# A helical minibinder against a Wolbachia DNA glycosylase

The starting design was a 63-residue minibinder whose two helices, joined by a loop, lay against the putative 3-methyladenine DNA glycosylase of Wolbachia pipientis wMel. All structures and effects here came from comparing computer predictions of the complex, and none was measured.

Target sequence: MMSNTILPRNFYERPTLVVAGELLGKMLKFSNFSGIITEVEAYIGMSDPACHAAKGYTNRTSVMFGMPGFSYVYFIYGMYYCLNIVTEAEGFPAAVLIRGLKLIEPLEANLGGPGILCKRLNITKEHNKQDLTISHEFCVYESHLKPDYVCTPRIGISKGQEKFWRFKNLRSCVDYLPIG

Starting binder: MTLEQKIKFAEMVIEAMEEDLKYYEKNPKQPKLQKAFIKGLKRHKEYFKKELEKLKKKEKEQQ

Structure prediction before any mutation:
Amino acid sequence: MMSNTILPRNFYERPTLVVAGELLGKMLKFSNFSGIITEVEAYIGMSDPACHAAKGYTNRTSVMFGMPGFSYVYFIYGMYYCLNIVTEAEGFPAAVLIRGLKLIEPLEANLGGPGILCKRLNITKEHNKQDLTISHEFCVYESHLKPDYVCTPRIGISKGQEKFWRFKNLRSCVDYLPIG
Amino acid sequence: MTLEQKIKFAEMVIEAMEEDLKYYEKNPKQPKLQKAFIKGLKRHKEYFKKELEKLKKKEKEQQ
């Protein structure tokens, strides 16, 4: 079910691990694209060896230290963009990586992978540092869906594998998520 | 997640936050950003402590 209620800044200002779980089932809106978030990973700050902010405050990571509800989009491995949404109060560098979408508009598709979804939606560095709480062109909508999920180690990291901060909808839930 | 998995996850979060807090308490070099980070760690820990209490109560009700 699509909602016209944009998730407010105080949704994102909460503990990152709570926000990550609650983003599952929400509708990501970008331009003419709408998709249900099916997989995310949490990256929590200066003590998380897998987090960009673990290396400190830089021009690249400055957005993570800022206001919650802003996008953090970066290019990695010379290969693809990743979309993150900043969480927690200003000064606490944390974000949720969007890893998967069930695309609903313009055509249905299961997009598994952070690079794949950014490429399909045309999300690039131009969409970095955007406020996701103020415009229907780039936002996350509230949803009544509360899909079941599992927590697992994060994918593609060399340290911090003991932290089960990857949240993924169960396959049986994804196929039955309502469309519009 | 099952109730058991939710309990284990909450315990994992609490342990991770406690380890980080101990590290920063032992290394008190204090830029303003470190103060904000410590506050956030405490908030995470407190949230999941409350969640763990609720989950364990629910576990007893199912026995």

At one end, binder Met1 paired backbone to backbone with target Tyr149. Along the first helix, Phe9, Met12 and Ala16 covered a largely aromatic patch around the target's Phe164, Trp165 and Phe167, while Asp20 and Tyr24 met target Ser47. Leu33, in the connecting loop, touched target Phe65. The second helix set Phe37 against the target's Gly45 to Ser47 loop and Phe92, and gathered His44, Tyr47 and Phe48 around target Pro15 to Val18.

## The face formed by the two helices

The first step combined F9M, Y24H, H44V and Y47M, and was expected to hurt badly. The model could no longer place the binder reliably. Binder Phe9 had rested on the target's Cys151, Trp165 and Phe167, and His44 had hydrogen-bonded to target Glu88, which a valine side chain cannot do. With so many rings changed together, no one swap could be blamed.

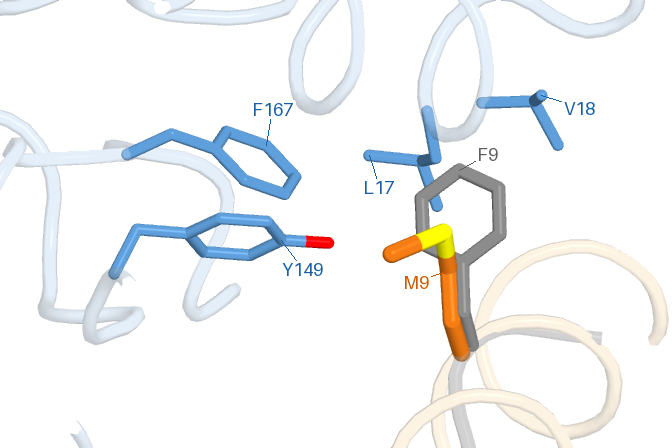
F9M near target Leu17, Val18, Tyr149 and Phe167, with the old binder overlaid on the new pose, the old side chain gray, the new one orange and target residues blue. These views use one predicted model apiece and draw its polar contacts as dashes; a bond that most other predictions lack is treated as absent in the text.

Next came L33Y, F37Y and F48W, expected to give a slightly stronger binder. Tyr37 kept much of the phenylalanine's packing and added hydrogen bonds to target Ser47 and the backbone of Met46 and Ser47, plausibly because a hydroxyl suits a loop with exposed peptide groups. Tyr33 reached beyond target Phe65 to Tyr57 and Gly91, while Trp48 covered target Leu17 and Val18 as before. This design became the incumbent, the best so far and the base for further swaps.

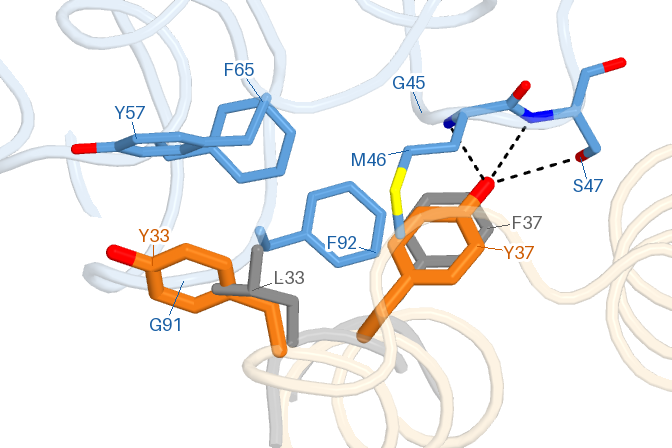
F37Y and L33Y among target Gly45, Met46, Ser47, Tyr57, Phe65, Gly91 and Phe92.

H44N and K45H, on the second helix, made the design more likely to bind, by the model. Asn44 preserved the hydrogen bond to target Glu88 and the contact with Pro15, but gave up the histidine's packing against target Thr16 and Ile44. Binder position 45 had no lasting contact before or after. The smaller amide may have fitted more easily, though the contacts did not really explain the gain. Both swaps were kept.

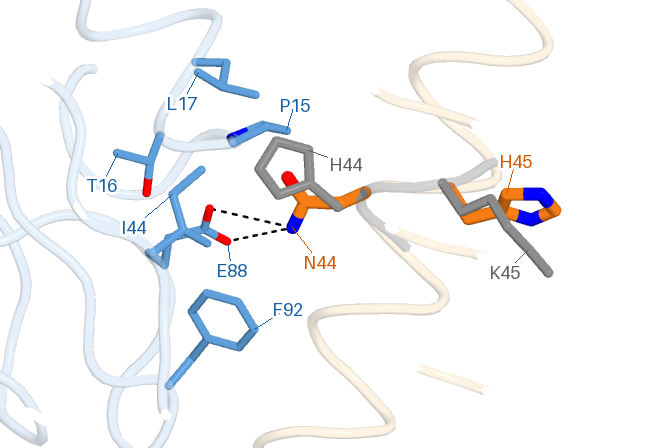
H44N and K45H, shown with target Pro15, Thr16, Ile44 and Glu88.

Pairing Y24F with A36D was expected to weaken binding. Phe24 still lay against target Ser47, but Asp36 only grazed target Gly91, where the alanine had packed. Binder Tyr37 also lost its hydrogen bond to the backbone of target Ser47, so a small shift in seating may have been the cost. The incumbent stayed.

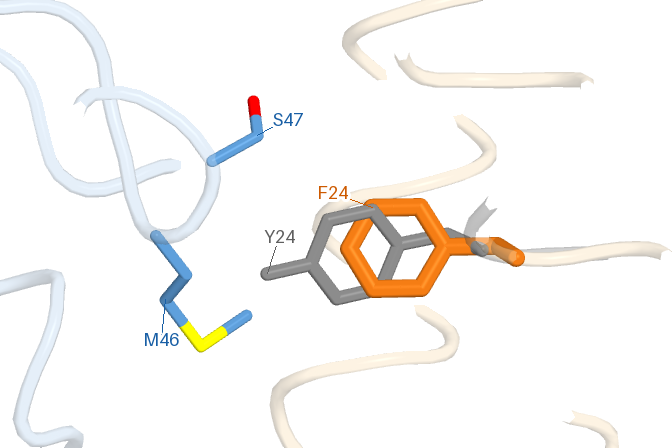
Y24F beside target Met46 and Ser47.

With V13Y, Y33L, A36N and G40F, the design was far less likely to bind, by the model, and had no dependable placement. Binder Val13 had sat against target Leu17 and Trp165, and Gly40 just beside target Phe92. Large rings at these small positions could have wedged the helices away from the surface, although the other swaps may have contributed.

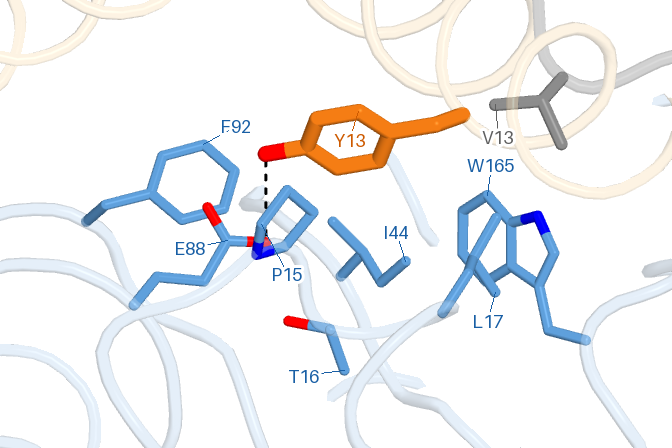
V13Y with target Pro15, Leu17, Ile44, Phe92 and Trp165.

Y37V, N44H and Y47M, all on the second helix, were expected to make a much weaker binder. No trustworthy complex emerged. Valine had neither the ring nor the hydroxyl that Tyr37 had offered the target's Gly45 to Ser47 loop, and methionine replaced the flat face that Tyr47 had laid on target Pro15 and Val18. Either loss might have mattered, as might the return to histidine.

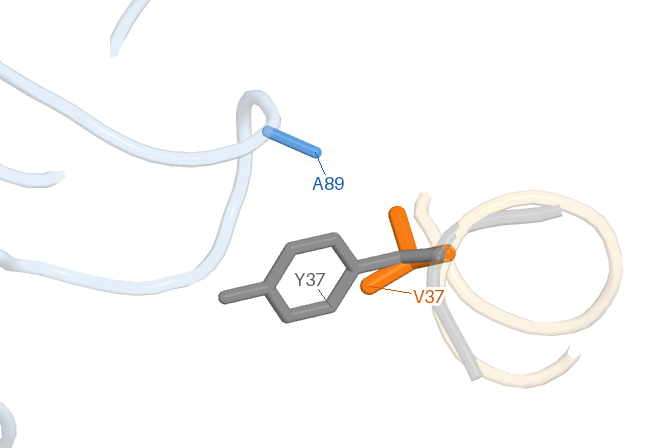
Y37V near target Ala89, with the old binder overlaid on the new pose.

## The first helix and the connecting loop

The next step, A16I with Y24F and P31R, was expected to hurt greatly. Binder Ala16 had only brushed target Lys163 and Trp165, Tyr24 had leaned on target Ser47, and Pro31 had made no regular contact. The new binding position was uncertain, and those modest old contacts did not explain so large a drop.

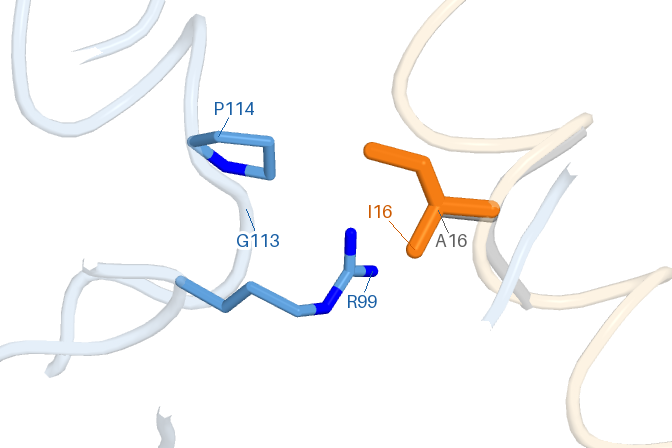
A16I near target Arg99, Gly113 and Pro114, with the old binder overlaid.

M17F, Y24F, P31R and A36D together were expected to help, and all four entered the incumbent. Phe17 reached target Ile44, where the methionine had found no steady partner. Arg31 lay along target Met46 and hydrogen-bonded to the backbone of Met46 and Ala54, as suits a long side chain tipped with donors. Phe24 and Asp36 simply retained contact with target Ser47 and Gly91, respectively.

The new contacts at binder positions 17 and 31 were the likeliest source of the gain, but neither was isolated. Y24F, A36D and P31R had all appeared in losing combinations, so their company evidently mattered.

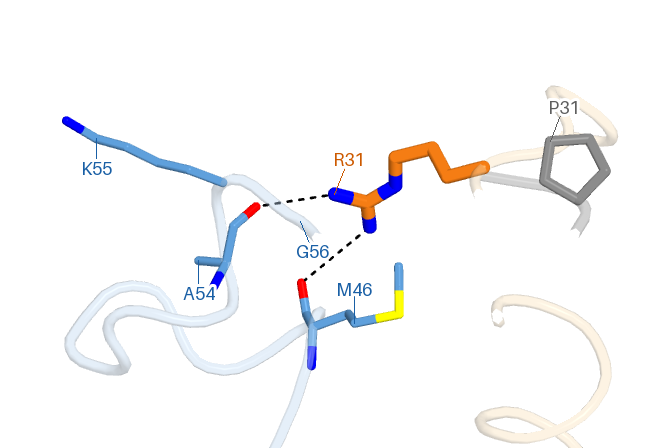
P31R beside target Met46, Ala54, Lys55 and Gly56.

## Around the target's Trp165 and Val18

M12E, N44K and W48F left the design far less likely to bind, by the model, with no settled position on the target. Glutamate put a charge where Met12 had covered target Phe164 and Trp165, which was probably unfavorable. Lysine might in principle have paired with target Glu88, but it is much longer than Asn44, and Phe48 offered target Leu17 and Val18 a smaller ring.

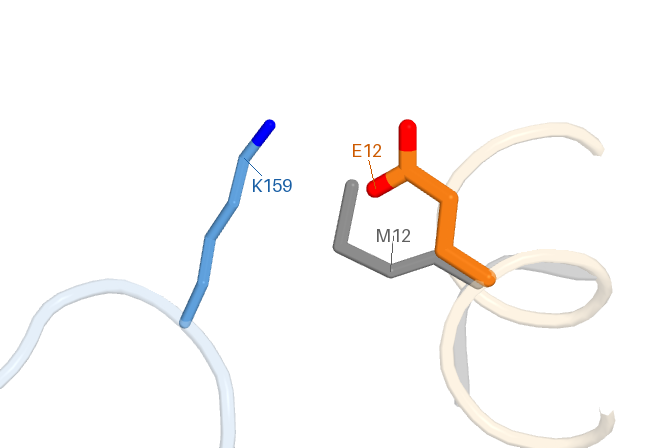
M12E near target Lys159, with the old binder overlaid.

A much weaker binder was expected from E11K with Y47H, and the model could not dock it convincingly. Binder Glu11 had made no sustained contact, whereas Tyr47 had covered target Pro15 and Val18. The smaller, more polar histidine was therefore the likelier culprit on that nonpolar patch, though an effect of the charge reversal could not be excluded.

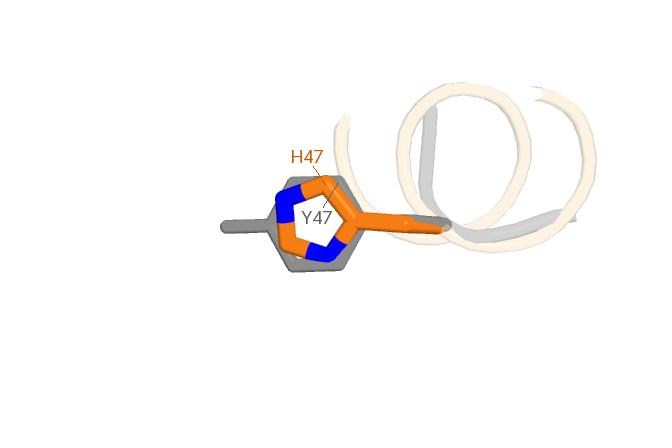
Y47H with the old binder overlaid and no target residue near enough to draw.

A16I and K60A were expected to make little difference, and were not kept. Ile16 held the alanine's contact with target Trp165 and added Lys163, but binder Met12 lost its own contact with that tryptophan, perhaps an even trade. Binder position 60 stayed out of the interface. Isoleucine at 16, part of an earlier losing set, was thus tolerable here.

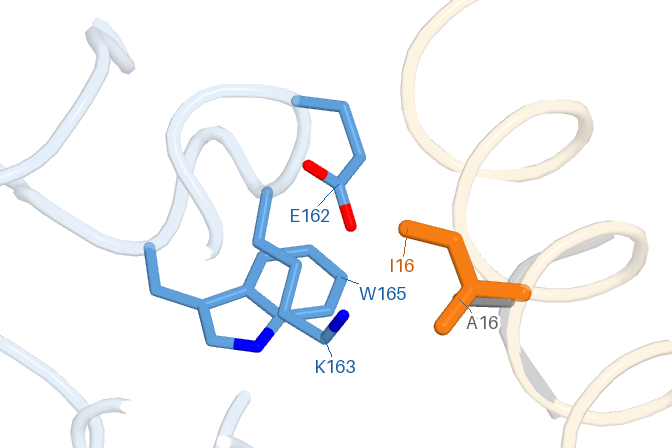
A16I beside target Glu162, Lys163 and Trp165.

The combination of M12Y, Y37F and N44H was expected to hurt severely. Tyr12 gained hydrogen bonds to the backbone of target Glu162 and Lys163, and His44 packed more widely than the asparagine while still bonding to target Glu88. Phe37 remained well packed too, but lost the tyrosine's hydrogen bonds to target Ser47 and the backbone of Ile44, Met46 and Ser47. The missing hydroxyl was a reasonable suspect, as was undoing the earlier swap at 44. Added contacts alone did not make a better design.

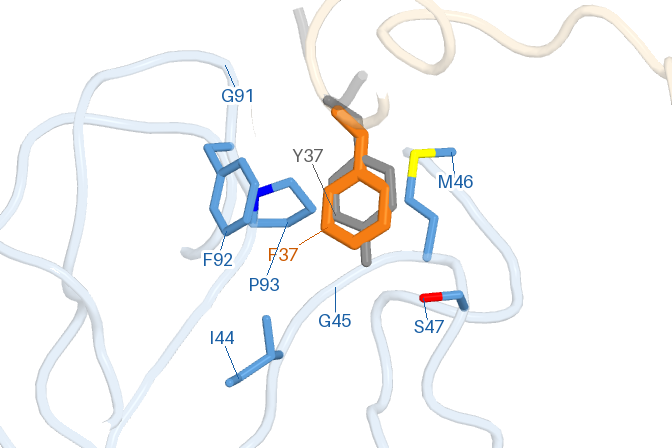
Y37F among target Ile44, Gly45, Met46, Ser47, Phe92 and Pro93.

Y33M and Y47M made binding much less likely, by the model, and left the arrangement of the complex unresolved. Binder Tyr33 had touched target Tyr57, Phe65 and Gly91, and Tyr47 had lain over target Pro15 and Val18. Methionine is nonpolar but flexible, so hydrophobicity alone seemed insufficient at one or both sites.

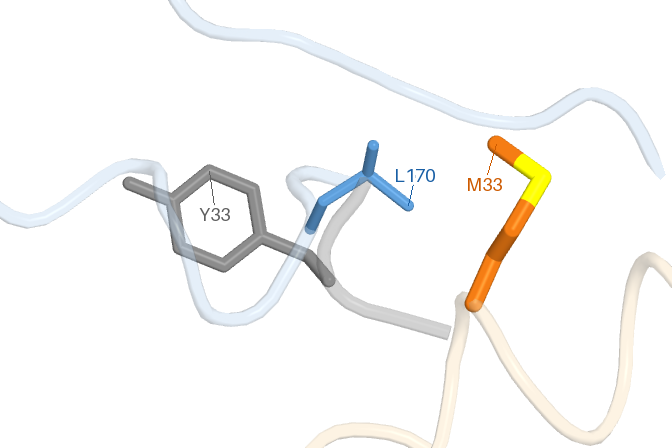
Y33M near target Leu170, with the old binder overlaid.

## The loop and the rim of the interface

R31D, Q34W and Y47L were expected to weaken the binder greatly, and no reliable fit was found. Aspartate could not donate the hydrogen bonds that Arg31 had made to the target backbone, and tryptophan added bulk where Gln34 had skimmed target Met46. Leucine removed the ring from target Pro15 and Val18. Each design lacking binder Tyr47 had fared very poorly, though always with other swaps present.

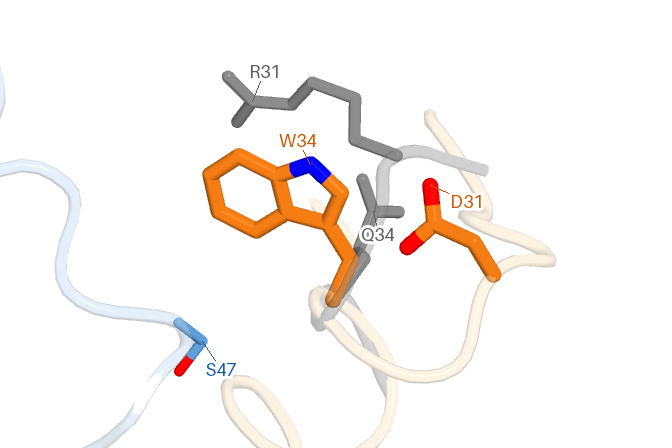
R31D and Q34W near target Ser47, with the old binder overlaid.

M12S, K29Q and Q34E probably made the design less likely to bind, by the model. Ser12 lost the methionine's hold on target Phe164 and Trp165, and binder Val13 and Ala16 also came off that tryptophan. Glu34 gained packing on target Met46, while Gln29, like the lysine, had no stable partner. Uncovering the aromatic patch may have outweighed that gain.

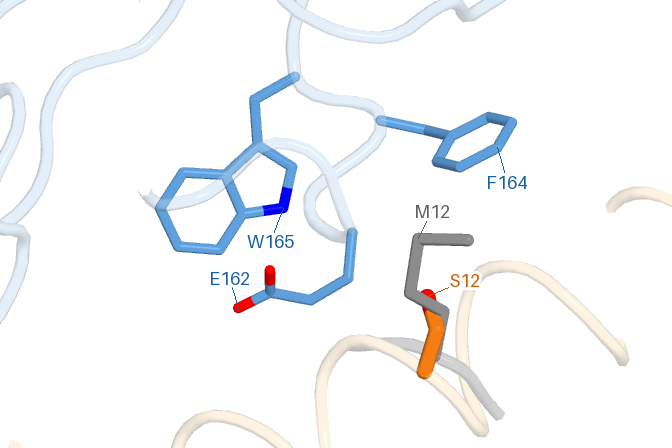
M12S with target Glu162, Phe164 and Trp165.

The step carrying Q5G, R31W, Y33G and K60E was expected neither to help nor to hurt appreciably, so the incumbent stood. Trp31 stayed on target Met46 without the arginine's hydrogen bonds, and Gly33 gave up target Tyr57 and Phe65. Binder positions 5 and 60 remained outside the interface. The contacts did not explain this tolerance, which suggested that the binder's loop mattered less than it appeared to.

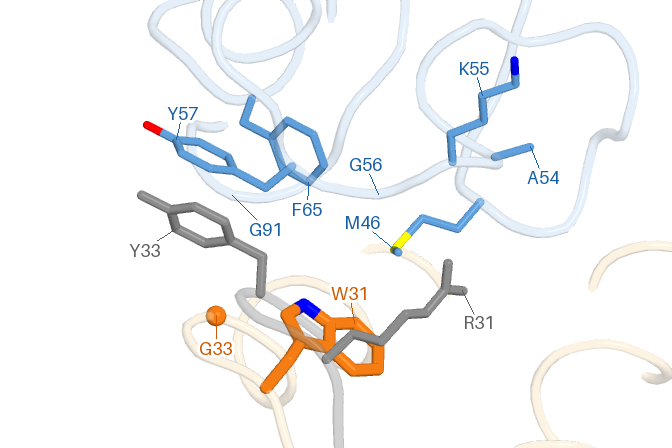
R31W and Y33G with target Met46, Ala54, Tyr57, Phe65 and Gly91.

After E18K and E59R, the design was about as likely to bind as before, by the model. Neither binder position, one on each helix, engaged the target with either charge, which presumably explained the indifference. The swaps were not carried forward.

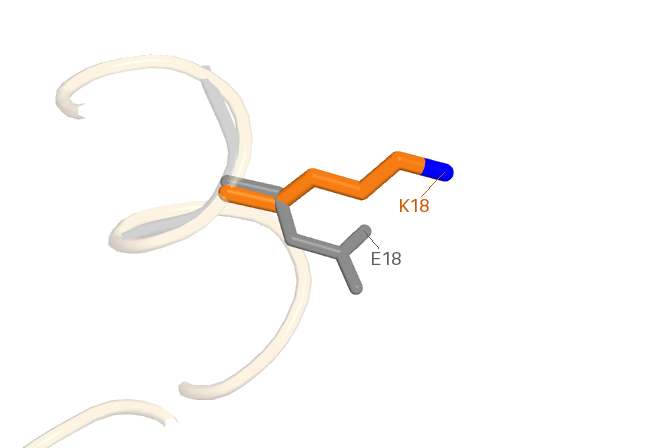
E18K, with no target residue near enough to draw.

M12Q, F17M, Y33F and W48F were expected to yield a slightly weaker binder. Gln12 left target Trp165 and scarcely reached Phe164, Met17 let go of target Ile44, and Phe48 kept target Leu17 but lost Val18. Phe33 matched the tyrosine's contacts. Thinner nonpolar packing could account for the decline, whose small size suggested that none of the replaced residues was indispensable.

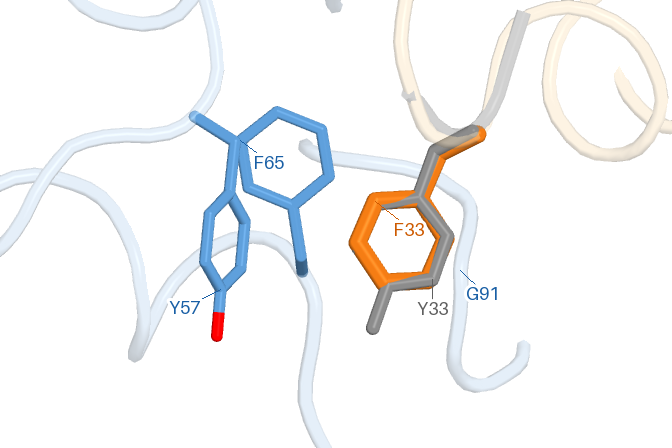
Y33F beside target Tyr57, Phe65 and Gly91.

## The interface as a whole

The best design was the incumbent formed at the eighth step, carrying M17F, Y24F, P31R, L33Y, A36D, F37Y, H44N, K45H and F48W. It was expected to be a far stronger binder than the start, and its interface was predicted with confidence.

Final binder: MTLEQKIKFAEMVIEAFEEDLKYFEKNPKQRKYQKDYIKGLKRNHEYWKKELEKLKKKEKEQQ

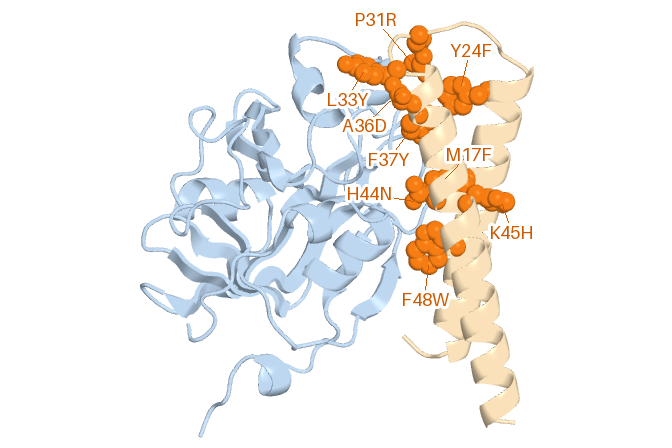
The final complex, with the target pale blue, the binder pale orange and side chains that differ from the start as orange spheres.

The predictions favored two tyrosines on the binder's second helix: Tyr37, packing against and hydrogen-bonding to the target's Ile44 to Ser47 stretch, and Tyr47, covering target Pro15 and Val18. They also favored a compact amide at binder position 44, facing target Glu88, and nonpolar side chains at 9, 12, 13 and 16 around target Trp165. Binder Phe17, Arg31, Tyr33 and Trp48 arrived with improvements but could be replaced at little predicted cost, and positions 5, 18, 59 and 60 tolerated change.

The swaps to avoid, by the model, were those removing binder Tyr37 or Tyr47, putting large rings at 13 and 40, or making 12 small or charged. Because swaps always came in groups, each of these preferences remained an inference from combinations.